Interviewer: A phenylalanine sits on a strand of our target, a bacterial polyketide cyclase/dehydrase, facing an 89-residue minibinder with two helices and a trailing loop.

The target is: MWTTEYSAVADAAPEAVWAALRDLHSGVKLSDRSDTFELHGPFVVGTELSVTPAGQDTFRSKIVELDEPKVYADQTQFGELTLLFRHVLIPLEPGRTKVTHHLEISGPGSDDVGPELGPQISEDFPEAMADLFAAASSGSVPQGTPTP

The starting binder is: GMTPYERRFAERKERAIHLALKLMRHARRRFEERLRELIESGASDEAKEELTRAYLDRMALLERKLARAEAATVDSDDPDPLDVEAMRR

Modelled complex:
Amino acid sequence: MWTTEYSAVADAAPEAVWAALRDLHSGVKLSDRSDTFELHGPFVVGTELSVTPAGQDTFRSKIVELDEPKVYADQTQFGELTLLFRHVLIPLEPGRTKVTHHLEISGPGSDDVGPELGPQISEDFPEAMADLFAAASSGSVPQGTPTP
Amino acid sequence: GMTPYERRFAERKERAIHLALKLMRHARRRFEERLRELIESGASDEAKEELTRAYLDRMALLERKLARAEAATVDSDDPDPLDVEAMRR
């Protein structure tokens, strides 16, 4: 098993960060560089989703932990490896939230390949989190680009 | 001399190539072990064929990622040619 995490503080309430996180995993892109998600059912534990990184093959993932507005996690299969992506939101003070992105790589050979695979996956966590914070602070996260 | 940006790009490229090759070797080892287990357990031809197909699909994906990393240059118009597995979450 190999793990890593990245934390930063959002100038947004946990509910605003949660809304951006839910919108992303429901199919709203936060930026051109965000993965494309497709949710195959309601936003609850057990629902599957498709994840398509730009120019890459589509992966299947499943929501495995959901405790609004505190914790969201999904789990992706990468061969026989299991990639767990967990997001934890901790309120610090009104309008400020500590957000942690956590990656866990498990399964056969994870101790061998994880130290090389994991950093390549997680090196984008700061940029992904910045996109999340921008969406949460704007309060206008697009969902299919609504027309007023 | 090489700029700091060009040095960082070259280091990322070397890591991406190494990772892709390592993942391919790992996938091959796991496939061989699982196929041997299926044969020893008397599994059906269909089960062995399904395992083999999944392995070939996985290797084809990794070969495409390796090729993208090997072809990458600092001036590439590919948005992220060195990302073996992009996961922006």

How are its variants compared?

Designer: Each candidate is ranked against the baseline, the best design so far. All structures and effects on binding are computed predictions, not measurements.

Interviewer: Binder Leu23, in the first helix, rests against target Phe78 and Val113. Does Leu23 to Glu damage binding?

Designer: It does; predicted binding suffers badly. No reliable pose emerges, probably because a charge suits this oily patch poorly.

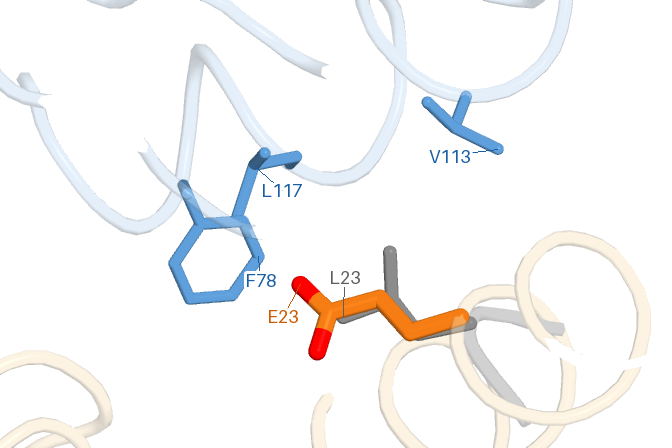
Leu23 to Glu, overlaid on the baseline pose, with the old side chain gray, the new orange, and target Phe78, Val113 and Leu117 blue. The close-ups each come from a single predicted structure, whose polar contacts are dashed; the description keeps to bonds found in a majority of the models.

Interviewer: What would you expect from Leu23 to Ala, at the same patch?

Designer: Much weaker predicted binding. The pose is again uncertain, and alanine is probably too short to fill the space.

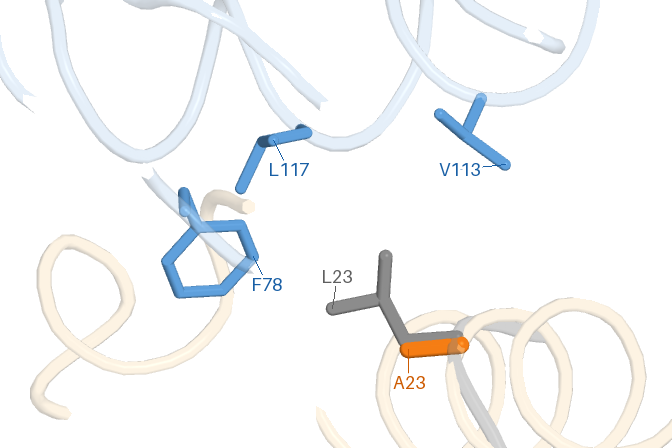
Leu23 to Ala, overlaid on the baseline pose beside target Phe78, Val113 and Leu117.

Interviewer: Binder Arg58, in the second helix, touches target Phe78. If the baseline acquires Arg58 to Phe, which way does binding move?

Designer: Sharply upward in the prediction, making this the new baseline. The ring meets target Phe78 and Gly79, a surface that likely prefers a nonpolar neighbour to a charged one.

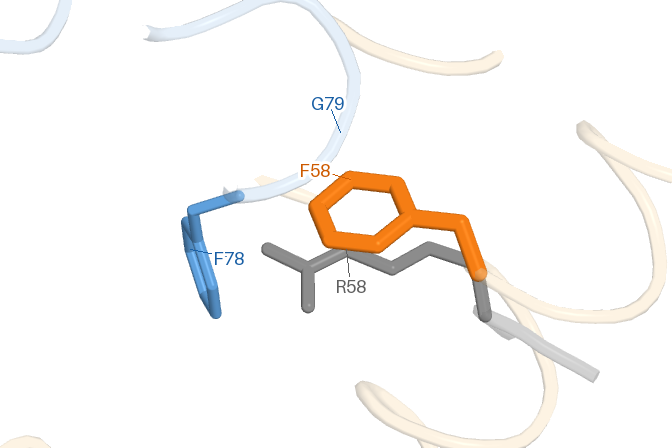
Arg58 to Phe, with target Phe78 and Gly79.

Interviewer: Glu85, in the binder's loop, now lies against target Gln120. Does Glu85 to Phe hurt?

Designer: It doesn't; predicted binding improves, and the mutation is kept. The ring contacts target Phe78, Leu117 and Gln120, plausibly covering hydrophobic surface that a carboxylate suits poorly.

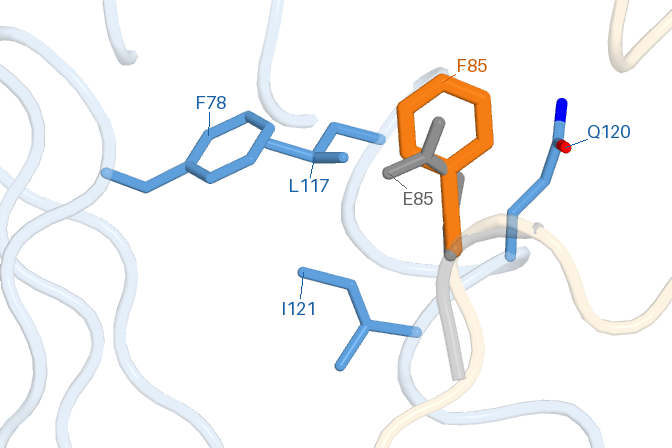
Glu85 to Phe, with target Phe78, Leu117, Gln120 and Ile121.

Interviewer: Binder Arg29, in the first helix, grazes target Asp112. What should Arg29 to Ile do?

Designer: Probably nothing to predicted binding, so the baseline stands. Isoleucine finds no lasting partner, and the original contact seems dispensable.

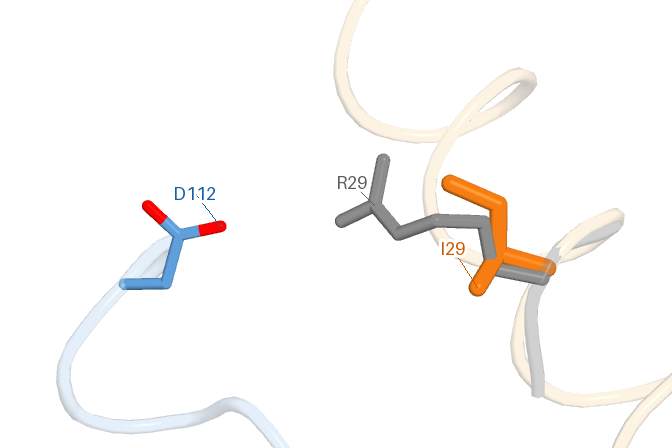
Arg29 to Ile, with target Asp112.

Interviewer: Earlier in that helix, Arg12 forms a salt bridge with target Glu123. Where would Arg12 to Lys take binding?

Designer: Probably nowhere; the prediction stays flat, and arginine remains. Lysine makes the same bridge, so either positive side chain appears adequate.

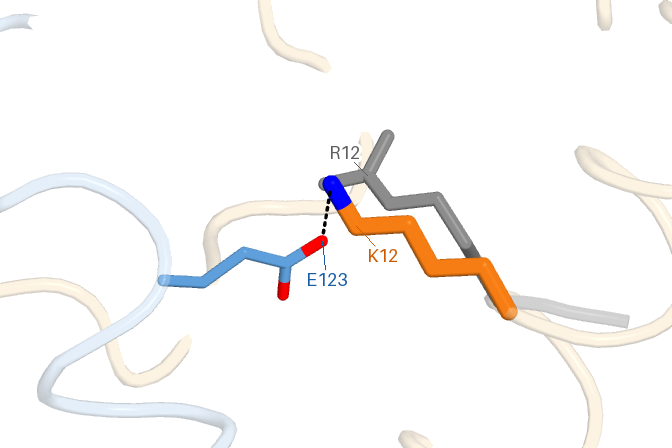
Arg12 to Lys, with target Glu123.

Interviewer: Binder Phe85 touches target Phe78, Leu117 and Gln120. Is Phe85 to Ile harmful?

Designer: It is; modelled binding suffers. Isoleucine contacts target Phe59, Phe78 and Ile121, and its backbone hydrogen-bonds to Gln120. That apparently cannot replace the ring's packing against Leu117 and Gln120.

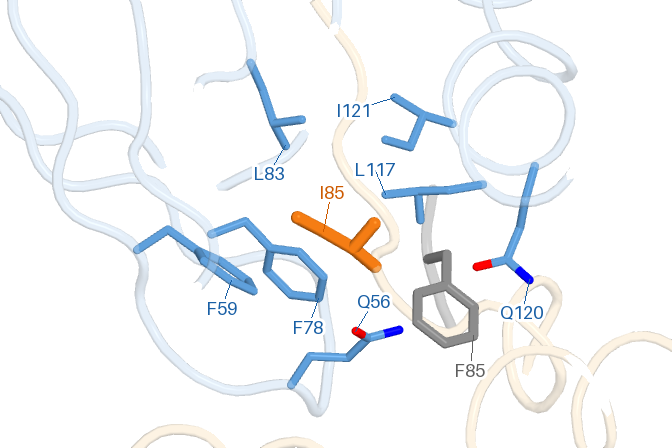
Binder Phe85 to Ile, with target Phe59, Phe78, Leu117, Gln120 and Ile121.

Interviewer: Asp80, in the binder's loop, has no steady partner. What do you expect of Asp80 to Tyr?

Designer: Stronger predicted binding, and it joins the baseline. Tyrosine hydrogen-bonds to target Asp32 and lies against target Arg33, which also gains a salt bridge with binder Asp83. These contacts may help anchor the loop.

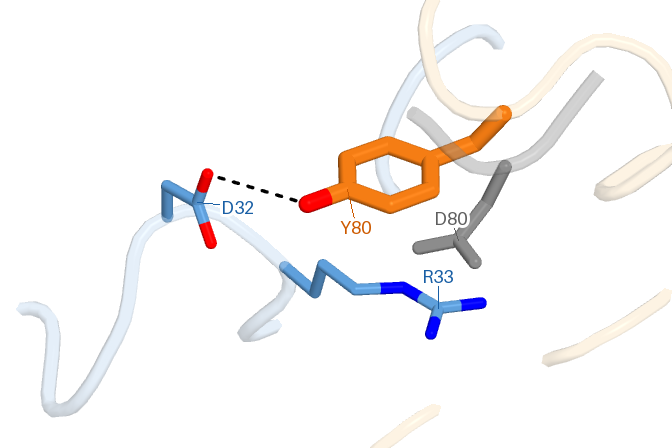
Asp80 to Tyr, with target Asp32 and Arg33.

Interviewer: Suppose this baseline acquires Phe85 to Thr, replacing the ring against target Phe78, Leu117 and Gln120. Which way does binding go?

Designer: Steeply downward in the prediction. Threonine packs only against target Ile121, and is probably too small and polar to cover the patch.

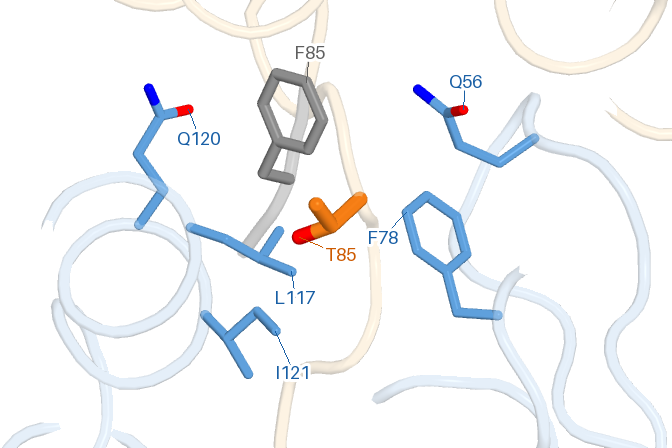
Binder Phe85 to Thr, with target Phe78, Leu117, Gln120 and Ile121.

Interviewer: Binder Arg30, in the first helix, touches target Pro108 and forms a salt bridge with target Glu80. Does Arg30 to Asn damage binding?

Designer: It doesn't; predicted binding is stable, and the baseline stays. Asparagine keeps only the Pro108 contact. The bridge may be expendable because binder Arg34 also pairs with Glu80.

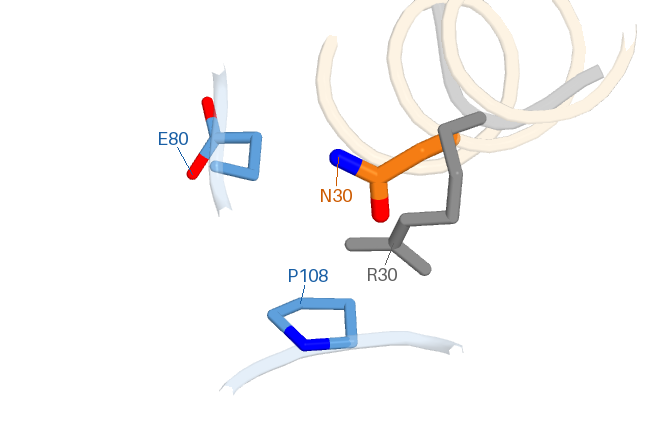
Arg30 to Asn, with target Glu80 and Pro108.

Interviewer: Binder Glu63, in the second helix, makes no regular target contact. What would Glu63 to Ala do?

Designer: Nothing to expected binding, so it isn't adopted. Alanine doesn't engage the target either, which likely explains the tie.

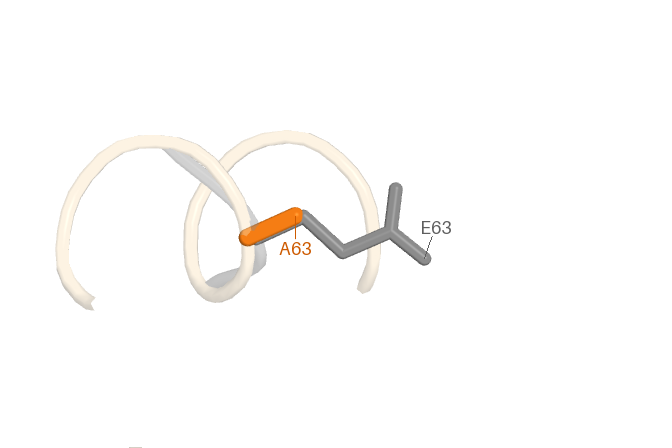
Glu63 to Ala, with no target residue near enough to draw.

Interviewer: If Leu23 to Tyr replaces the binder's leucine against target Phe78 and Val113, where does binding head?

Designer: Far downward, by prediction. Tyrosine touches both, adds target Leu81 and hydrogen-bonds to the Phe78 backbone, but binder Lys22, His26 and Arg30 each lose a contact. The larger side chain may push the helix out of position.

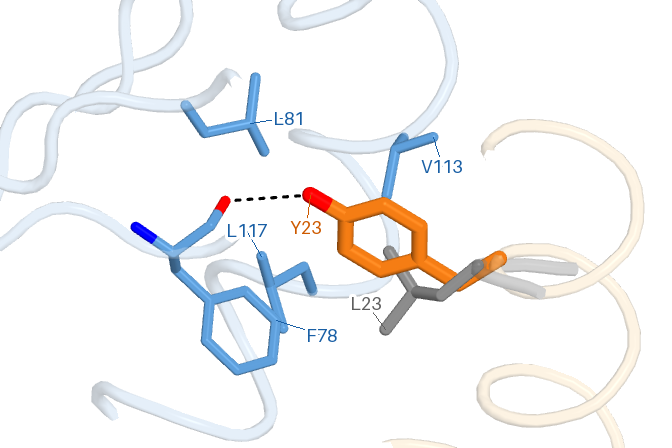
Leu23 to Tyr, with target Phe78, Leu81, Val113 and Leu117.

Interviewer: A turn away, binder Leu19 leans on the target helix at Glu116, Leu117 and Gln120. Does Leu19 to Val hurt?

Designer: It doesn't; computed binding holds, leaving the baseline unchanged. Valine reaches the same residues, so a somewhat smaller hydrophobic group seems sufficient.

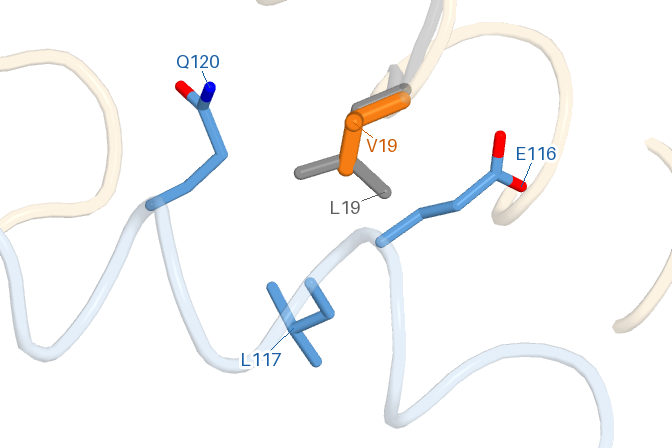
Leu19 to Val, with target Glu116, Leu117 and Gln120.

Interviewer: Binder Ala16, also in the first helix, just brushes target Gln120. What do you anticipate from Ala16 to Thr?

Designer: About the same predicted binding, so alanine stays. Threonine hydrogen-bonds to Gln120 while binder Tyr80 loses its bond to target Asp32, perhaps an even trade.

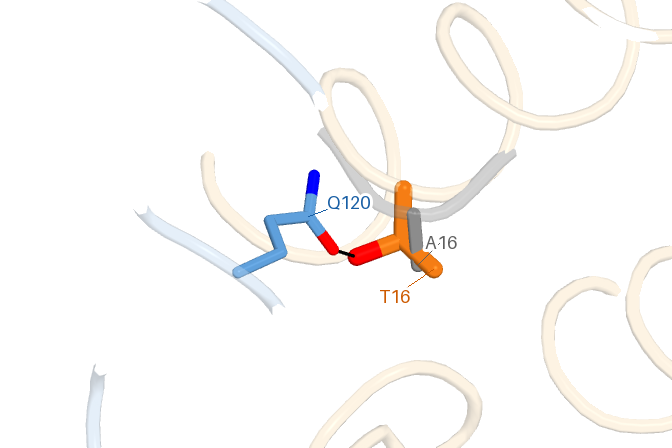
Ala16 to Thr, with target Gln120.

Interviewer: Binder Phe58 covers target Phe78 and Gly79. With Phe58 to Ile, which way would binding move?

Designer: Probably nowhere; the prediction is level, and phenylalanine remains. Isoleucine keeps the Gly79 contact, while binder Leu62 picks up Phe78. Nonpolar character may matter more here than an aromatic ring.

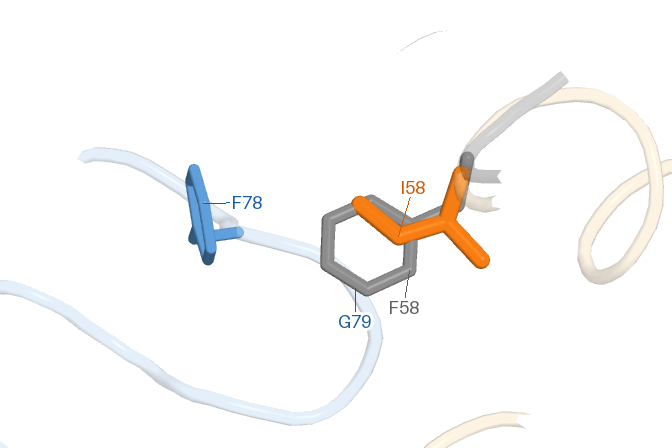
Phe58 to Ile, with target Phe78 and Gly79.

Interviewer: Back at binder Leu19, against target Glu116, Leu117 and Gln120, does Leu19 to Phe damage binding?

Designer: It does; predicted binding falls. The ring adds target Val113, but hydrogen bonds from binder Arg15, His18 and Lys22 to the target helix disappear. Extra bulk probably disturbs the fit between the helices.

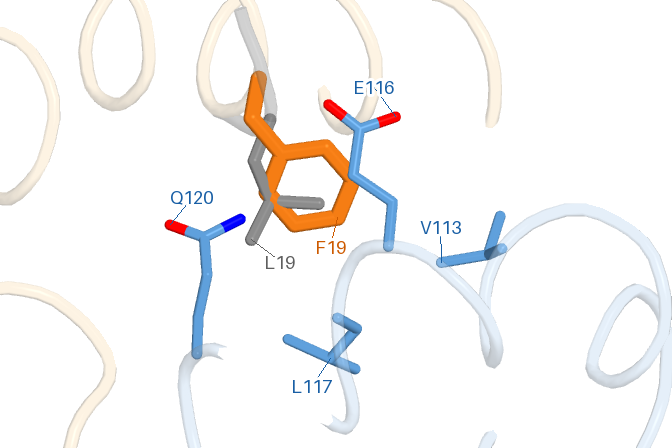
Leu19 to Phe, with target Val113, Glu116, Leu117 and Gln120.

Interviewer: What should Ala16 to Gly do, removing the binder's methyl group near target Gln120?

Designer: Probably nothing to modelled binding, and it isn't carried forward. Glycine skims Gln120 just as lightly, suggesting the methyl contributes little.

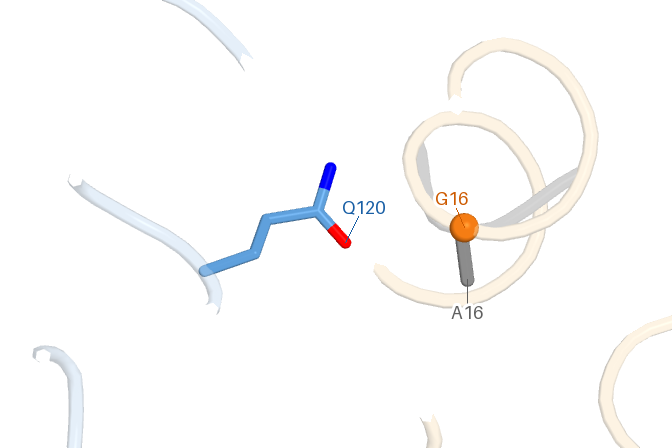
Ala16 to Gly, with target Gln120.

Interviewer: The binder now carries Tyr80, and its Phe85 still meets target Phe78, Leu117 and Gln120. Where would Phe85 to Ile send binding in this setting?

Designer: Downward again in the prediction. Isoleucine settles against target Phe59, Phe78 and Ile121 and misses Leu117, so the ring's reach still appears to matter.

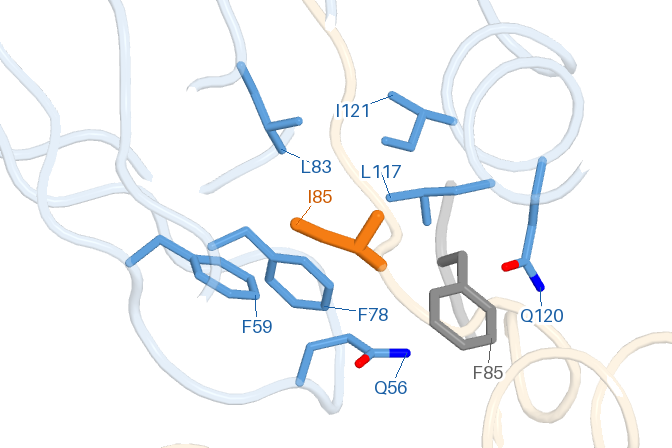
Binder Phe85 to Ile, beside target Phe59, Phe78, Leu117, Gln120 and Ile121.

Interviewer: Binder Arg30 pairs with target Glu80 and touches target Pro108. Does Arg30 to Ile do harm?

Designer: It doesn't; predicted binding is steady, so the baseline holds. Isoleucine touches both without a salt bridge, again suggesting that this charge is optional.

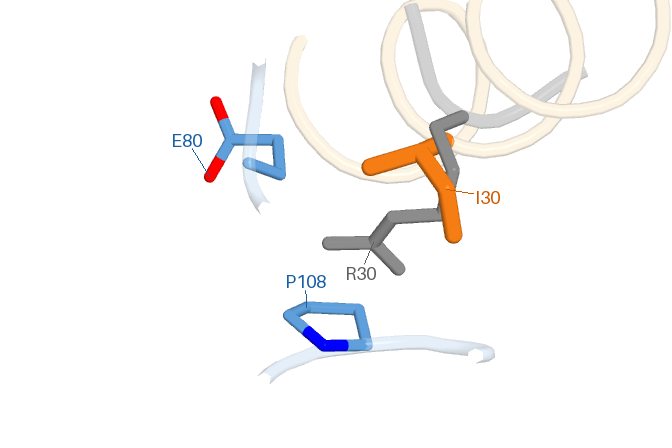
Arg30 to Ile, with target Glu80 and Pro108.

Interviewer: Which candidate ranks highest overall?

Designer: The one combining Arg58 to Phe, Glu85 to Phe and Asp80 to Tyr. Its interface is confidently modelled, and its predicted binding is far better than the starting binder's.

Its sequence is: GMTPYERRFAERKERAIHLALKLMRHARRRFEERLRELIESGASDEAKEELTRAYLDFMALLERKLARAEAATVDSDDPYPLDVFAMRR

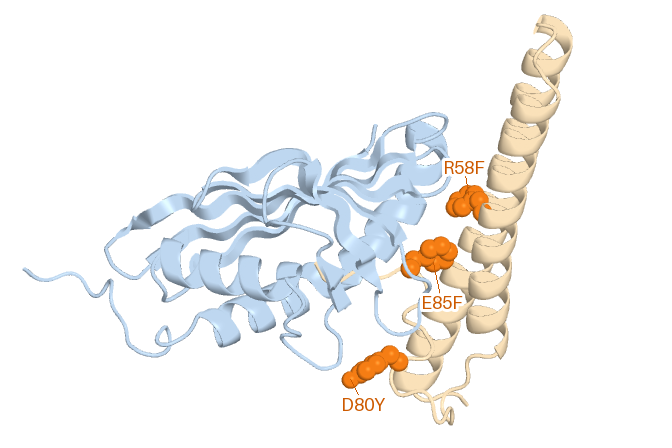
The whole final complex, with the target pale blue, the binder pale orange and side chains that differ from the start as orange spheres.

Interviewer: What does this target want from a binder?

Designer: The predictions favor well-fitted hydrophobic side chains around target Phe78 and the helix bearing Val113 and Leu117. On the binder, that means leucine at 23, phenylalanine at 85, phenylalanine or isoleucine at 58, and leucine or valine at 19. They also favor tyrosine over aspartate at 80, beside target Asp32 and Arg33.

Binder positions 12, 16, 29, 30 and 63 tolerate the mutations tried. Binder Lys22, Arg34, Arg64, Arg88 and Arg89 pair with acidic target residues, and Met87 nestles among hydrophobic ones, though no candidate tests their importance.

The predictions argue against charge at binder positions 23, 58 and 85, smaller side chains at 23 and 85, and bulky rings at 19 and 23, where added contacts come at the expense of those made by their neighbours.